The binder covers a polar, lysine- and serine-rich surface of a bacterial BRCT domain-containing protein, where two helices, a short stretch of strand and the nearby loops come together.

Target sequence: MKDSYLVSDIFDNLSFVFTGSLEKLKRNDAKNIVELNGGRVSSSVSKNTSFLVAGSSAGSKLKKAQELGVKVITEFDFLKMIENE

Starting binder, a 94-residue minibinder: SVDYEEVRESIEAIKNGDEPFLAVAYKNDDGNDVIIEFYSEDGLIYIELALYSKDPKAPYAGYAIKQQQVIFPDTVSLEVIVEEVERIIRRDFQ

The predicted pose of the binder on its target:
């Protein structure tokens, strides 16, 4: 069984990496939100990563994302993306 | 080269609840970047390791060459966690 039912497709073809300490979401909850809306989550940043969501104390993955030109957003920015579905 | 004392101290701080998140970064023996992240959630300790190629001409330049996630219940002793993480580093990330 490879997929669950989607809530939406707002993250279709998008990939996310989370780093640092999130204030409102647990990492597993954030992953579920991305996947339920058609996206993917990875533990490592690549040049094809769509967004790095940086919480507090973010460091090494943030630097890697900057080196690769990956867009960095905050947890607040991430939550805004799903608020206006 | 990895600082094994820093790795141990990071695991200990996460396990004790002193820090919600920590990361260690170093260059491996080939000069590639290694990033290790440590955090805890819901009674579990997560350790995520990734090795990135520095070679811009590699087929997947900008992708992790290797990555591994290791998860322990926070009730597992510090020594058991440290021994397993150090074994993984020596095998695949040194």
């Amino acid at each position: 069984m490879k997929d669950s039912y989607l809530v939406s497709d707002i993250f279709d073809n998008l990939s996310f990496v989370f780093t640092g300490s999130l204030e409102k979401l647990k990492r597993n909850d954030a992953k579920n939100i991305v996947e339920l809306n058609g996206g993917r989550v990875s533990s490592s940043v690549s040049k094809n990563t769509s967004f790095l969501v940086a919480g507090s104390s973010a460091g090494s993955k943030l630097k890697k994302a900057q080196e690769l030109g990956v867009k960095v957003i905050t947890e607040f920015d991430f939550l805004k993306m799903i608020e206006n579905e | 080269s990895v600082d094994y004392e820093e790795v141990r101290e990071s695991i200990e701080a996460i396990k004790n609840g002193d820090e919600p998140f920590l990361a260690v970064a170093y260059k491996n023996d080939d000069g590639n970047d290694v990033i290790i992240e440590f955090y805890s959630e819901d009674g579990l300790i997560y350790i995520e390791l990734a090795l990135y190629s520095k070679d811009p001409k590699a087929p997947y330049a900008g992708y992790a060459i290797k990555q591994q996630q290791v998860i322990f219940p926070d009730t597992v002793s510090l020594e058991v966690i440290v021994e397993e993480v150090e074994r993984i580093i020596r095998r695949d990330f040194q």

All structures and effects on binding described here come from computer modelling, and none has been measured. Every mutation is in the binder, and each variant is compared with the template, the best design up to that point.

The first variant pairs A25S in strand 1 with E41W in strand 2 and is predicted to impair binding. Neither it nor the starting design docks reliably, so the loss cannot be traced to a contact.

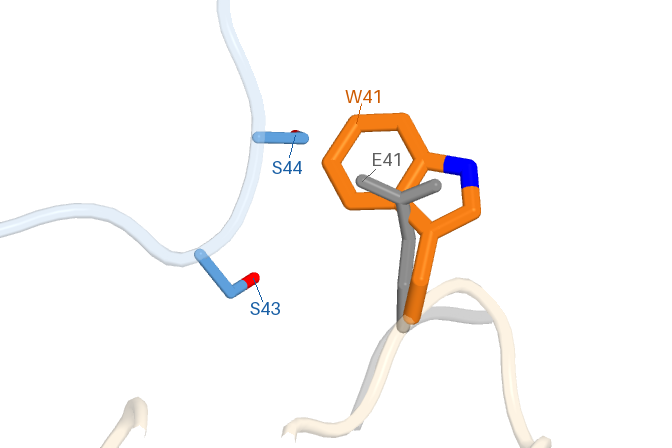
E41W near target Ser43 and Ser44, with the old binder laid onto the new pose; in close-ups, old side chains are gray, new ones orange and target residues blue. Dashes in these pictures mark polar contacts in a single prediction; the text counts only contacts that most of the models share.

E37K and Y52W, in strands 2 and 3, are also predicted to impair binding. One reverses a charge and the other enlarges an aromatic ring, but the pose remains too uncertain to say which matters.

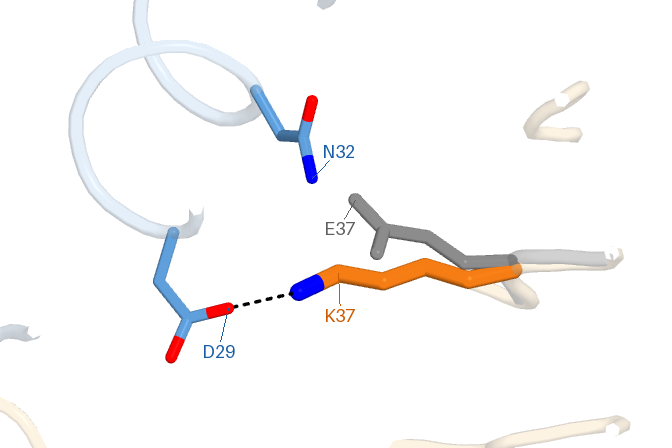
E37K near target Asp29 and Asn32, with the old binder laid onto the new pose.

With E48V alone, predicted binding weakens. A strand 3 carboxylate gives way to a small hydrophobic group, which may suit this basic surface less well, though there is no dependable pose to check.

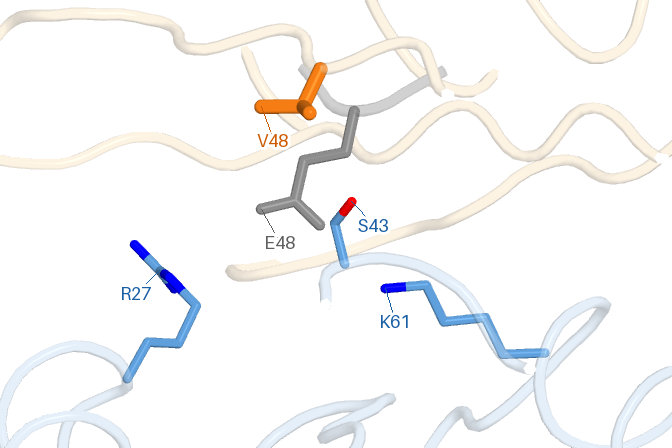
E48V with target Arg27, Ser43 and Lys61.

Combining E41S in strand 2 with Y63M in a loop is expected to impair binding. An acid and an aromatic ring are removed, the binder's placement stays unresolved, and the starting design remains the template.

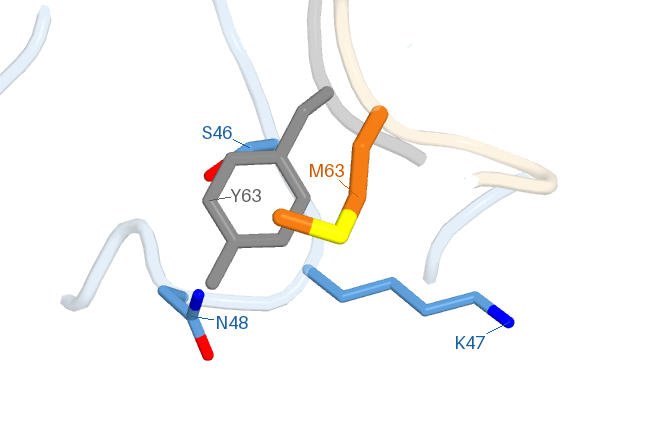
Y63M with target Ser46, Lys47 and Asn48.

A58S and Q69N together are predicted to improve binding, and the binder now takes a defined position. Its Asn69, in strand 4, hydrogen-bonds to target Ser43, while its loop residue Ser58 makes no lasting contact. The shorter amide may fit well against the serine, but the two effects cannot be separated. Both mutations enter the template.

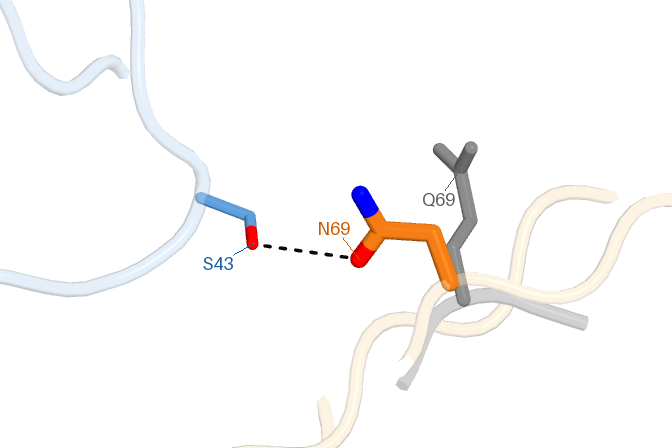
Q69N with target Ser43.

The variant carrying A25L and Y52L is predicted to impair binding severely. In the template, binder Ala25 only grazes target Ser60, whereas Tyr52 lies against target Ser44 and Lys64 and hydrogen-bonds to the backbone of Val45. Leucine has neither the ring nor the hydroxyl, which may explain why the pose becomes uncertain, although added bulk at position 25 could contribute.

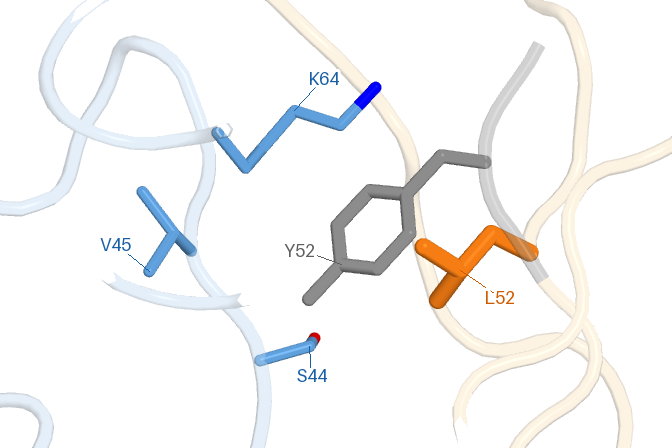
Y52L with target Ser44, Val45 and Lys64.

Predicted binding declines with A13K and E37D. Position 13, in helix 1, stays off the interface. Binder Glu37 hydrogen-bonds to target Thr19 and forms salt bridges with Arg27 and Lys61, but the shorter aspartate keeps only its contacts with Lys61. Elsewhere, binder Phe21 gains contact with target Arg27, and Ile35 loses contact with Lys61. Reduced reach at position 37 is a plausible cause.

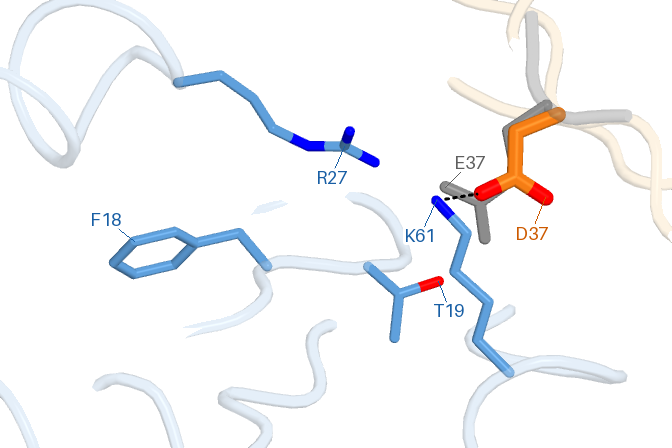
E37D with target Phe18, Thr19, Arg27 and Lys61.

I35V and Y39S, both in strand 2, are predicted to impair binding greatly. In the template, Ile35 rests on target Ser60 and Lys61, and Tyr39 on target Arg27. Lysine and arginine offer hydrocarbon stems for such packing, and shrinking both binder residues probably removes that support. No reliable pose remains.

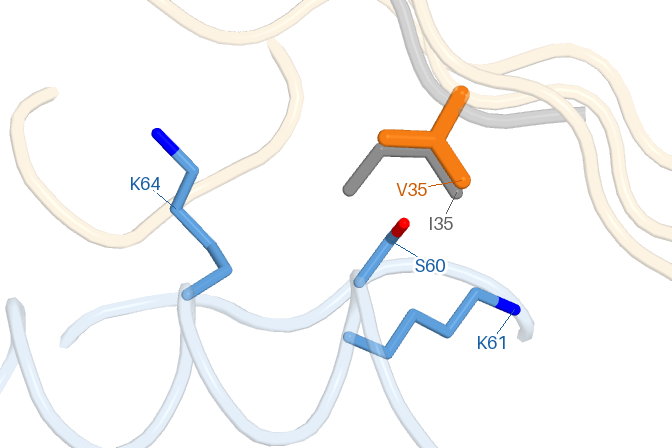
I35V with target Ser60, Lys61 and Lys64, the variant laid onto the template's pose.

For D42Y with E48N, the prediction is a large loss of binding. The template's loop residue Asp42 forms a salt bridge with target Lys26, and its Glu48 forms one with Lys61 while touching Ser43. Neutral replacements can sustain neither ion pair, a likely reason the binder no longer docks with confidence.

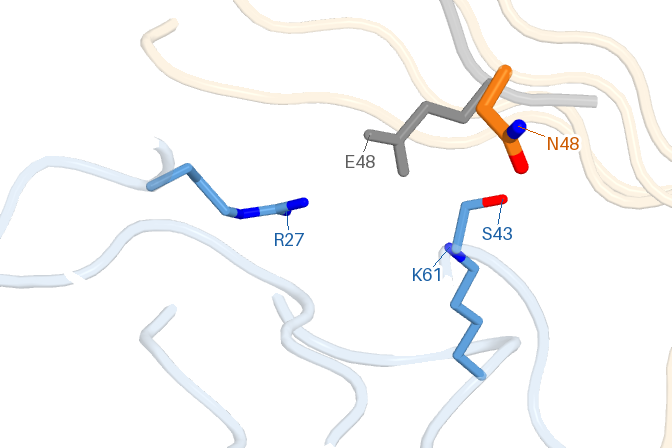
E48N with target Arg27, Ser43 and Lys61, the variant laid onto the template's pose.

S10T and Q67E are predicted to improve binding. Position 10, in helix 1, makes no persistent contact, and position 67, in strand 4, hydrogen-bonds to target Ser44 as either glutamine or glutamate. A new hydrogen bond appears between binder Tyr46 and target Asn28. The added negative charge may suit the basic surface, though neither mutation is tested alone. Both are carried forward.

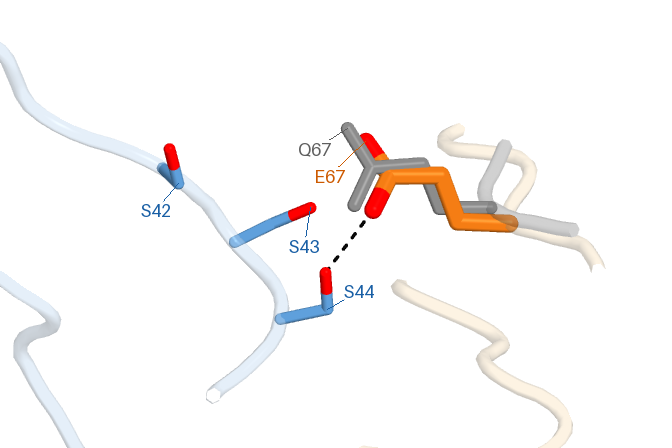
Q67E with target Ser42, Ser43 and Ser44.

Y52S combined with A64P is expected to impair binding sharply. Serine has a hydroxyl but is too short to reproduce Tyr52's packing and its bond to the target Val45 backbone. Proline may also distort the loop where binder Ala64 brushes target Ser44. The pose is no longer well defined.

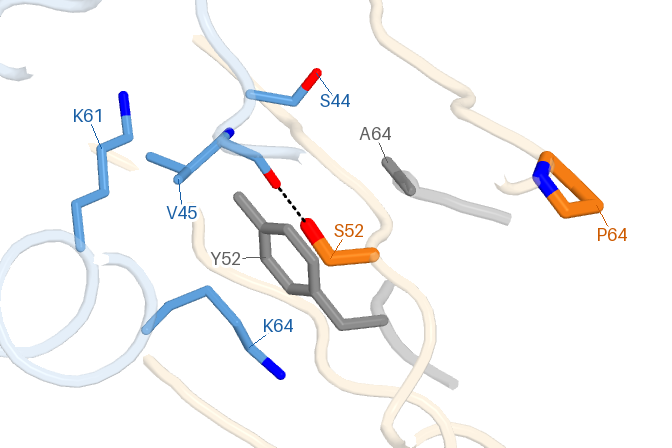
Y52S and A64P with target Ser44, Val45, Lys61 and Lys64.

Modelled binding falls steeply with F21Y and Y52R, and docking becomes unreliable. Binder Phe21, in strand 1, sits against target Gly20 and Ser57, where an extra hydroxyl may not fit. Arginine at position 52 would put a positive charge beside target Lys64. The loss of Tyr52 is shared with other impaired variants, but always alongside a second mutation.

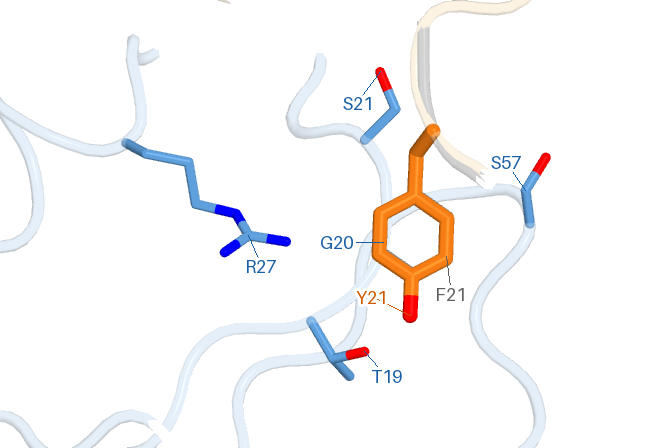
F21Y with target Thr19, Gly20, Ser21, Arg27 and Ser57, the variant laid onto the template's pose.

A23D alone is predicted to improve binding greatly. Ala23, in strand 1, has no stable contact, whereas aspartate hydrogen-bonds to both the side chain and the backbone of target Ser60. This serine lies near the start of a helix, where exposed backbone NH groups tend to favor a carboxylate, which likely accounts for the gain. Binder Ile35 also shifts its packing from target Lys61 to Lys64. Asp23 joins the template.

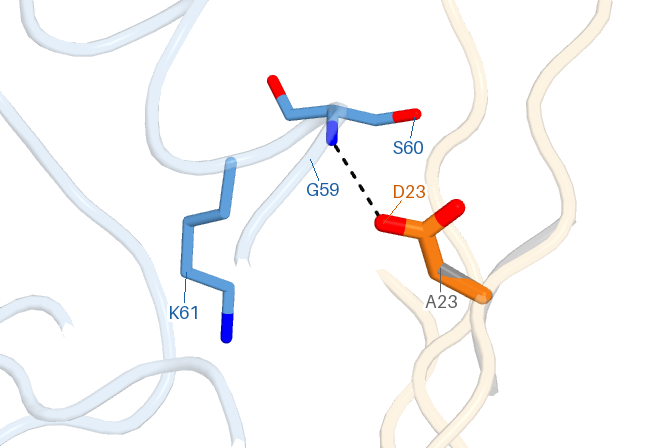
A23D with target Gly59, Ser60 and Lys61.

A variant with E37D and A50S is predicted to impair binding substantially. Asp37 holds on to target Lys61 but loses the hydrogen bond to Thr19, and binder Phe21 loses contact with target Ser57. Position 50, in strand 3, only skims target Ser44 before and after, so the shortened acid is the likelier cause.

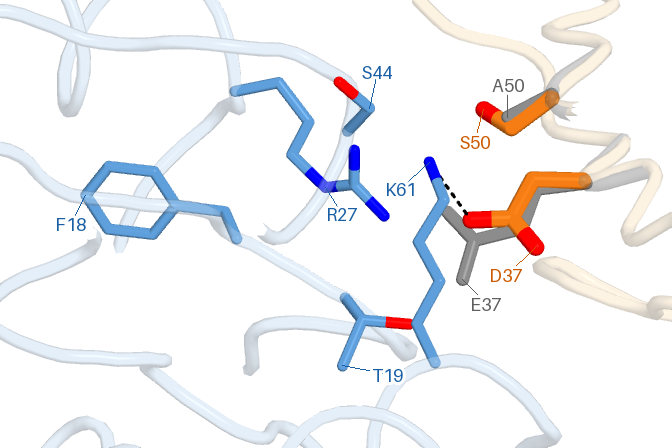
E37D and A50S with target Phe18, Thr19, Arg27, Ser44 and Lys61.

E5R with A50S leaves predicted binding essentially unchanged, and the template stays. Position 5, in helix 1, does not engage the target, and binder Ser50 touches target Ser43 and Ser44 only lightly. This suggests A50S contributed little to the preceding loss.

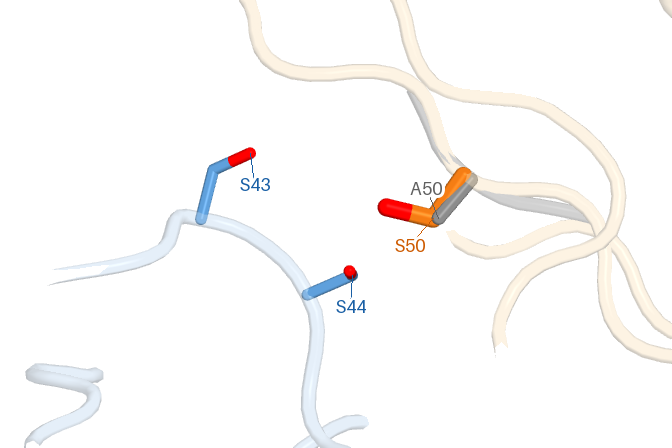
A50S with target Ser43 and Ser44.

D30K and D33E likewise have no clear predicted effect on binding and are not kept. Loop position 30 makes no steady contact. At position 33, in strand 2, either acid forms a salt bridge with target Lys64 while lying near the like charge of target Glu67, so the extra length appears to change little.

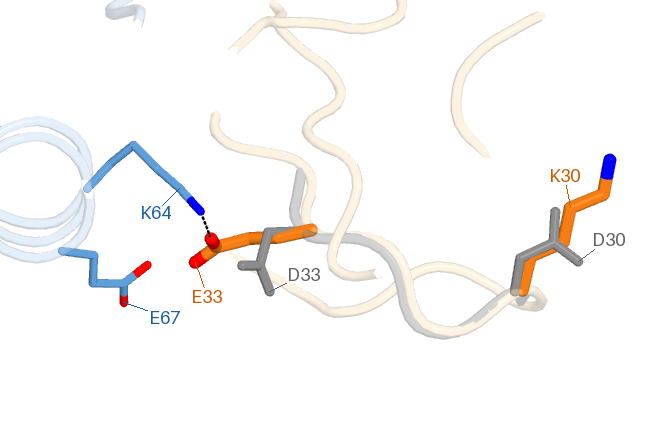
D33E and D30K with target Lys64 and Glu67.

On its own, E37D is predicted to impair binding strongly. This time aspartate retains the hydrogen bond to target Thr19 and the salt bridge with Lys61, but no longer packs against that lysine. The contacts lost differ among the Asp37 variants, yet none keeps the full set, suggesting that glutamate's extra methylene is needed to make them all at once.

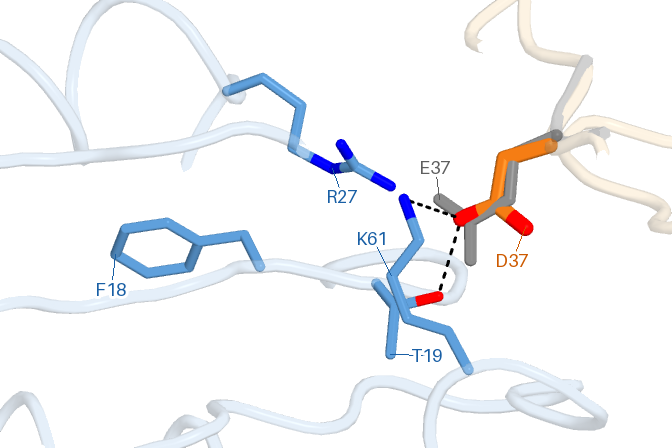
E37D with target Phe18, Thr19, Arg27 and Lys61.

The best design carries S10T, A23D, A58S, Q67E and Q69N. It has a confidently modelled interface and is predicted to bind far better than the starting design.

Final binder: SVDYEEVRETIEAIKNGDEPFLDVAYKNDDGNDVIIEFYSEDGLIYIELALYSKDPKSPYAGYAIKEQNVIFPDTVSLEVIVEEVERIIRRDFQ

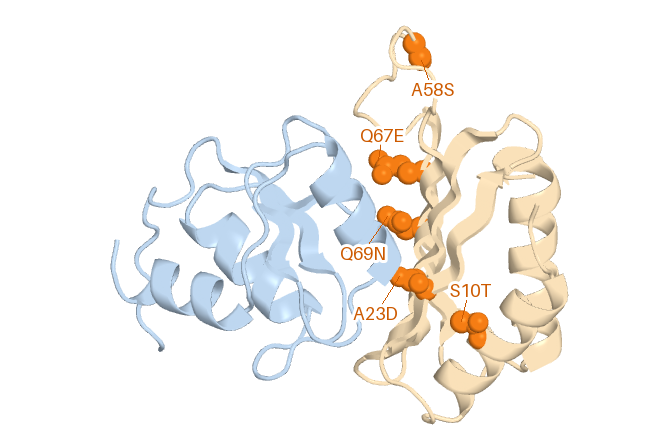
The final complex, with the target pale blue, the binder pale orange and side chains that differ from the start as orange spheres.

The predictions favor a binder that presents well-placed acids to this surface. The clearest evidence, from single mutations, supports aspartate at position 23 for target Ser60 and glutamate at position 37 for target Thr19 and Lys61. Binder Glu48, Asp42 and Asp33 pair with target Lys61, Lys26 and Lys64, respectively, and position 33 appears to accept either acid. Binder Glu67 and Asn69 supply hydrogen bonds to the target's Ser43–Ser44 segment, and Glu41 to the backbone of target Arg27 and Asn28.

Around these polar contacts, the models favor large side chains for packing, though the evidence comes from paired mutations. Binder Tyr52 covers target Ser44, Val45 and Lys64, Phe21 meets Gly20 and Ser57, Ile35 meets Ser60 and Lys64, Tyr39 meets Arg27, and Tyr63 lies along Ser46 to Asn48. The changes to avoid, by these predictions, are shortening Glu37, neutralizing the acids that face lysines, replacing Tyr52 and trimming the side chains that pack against the target.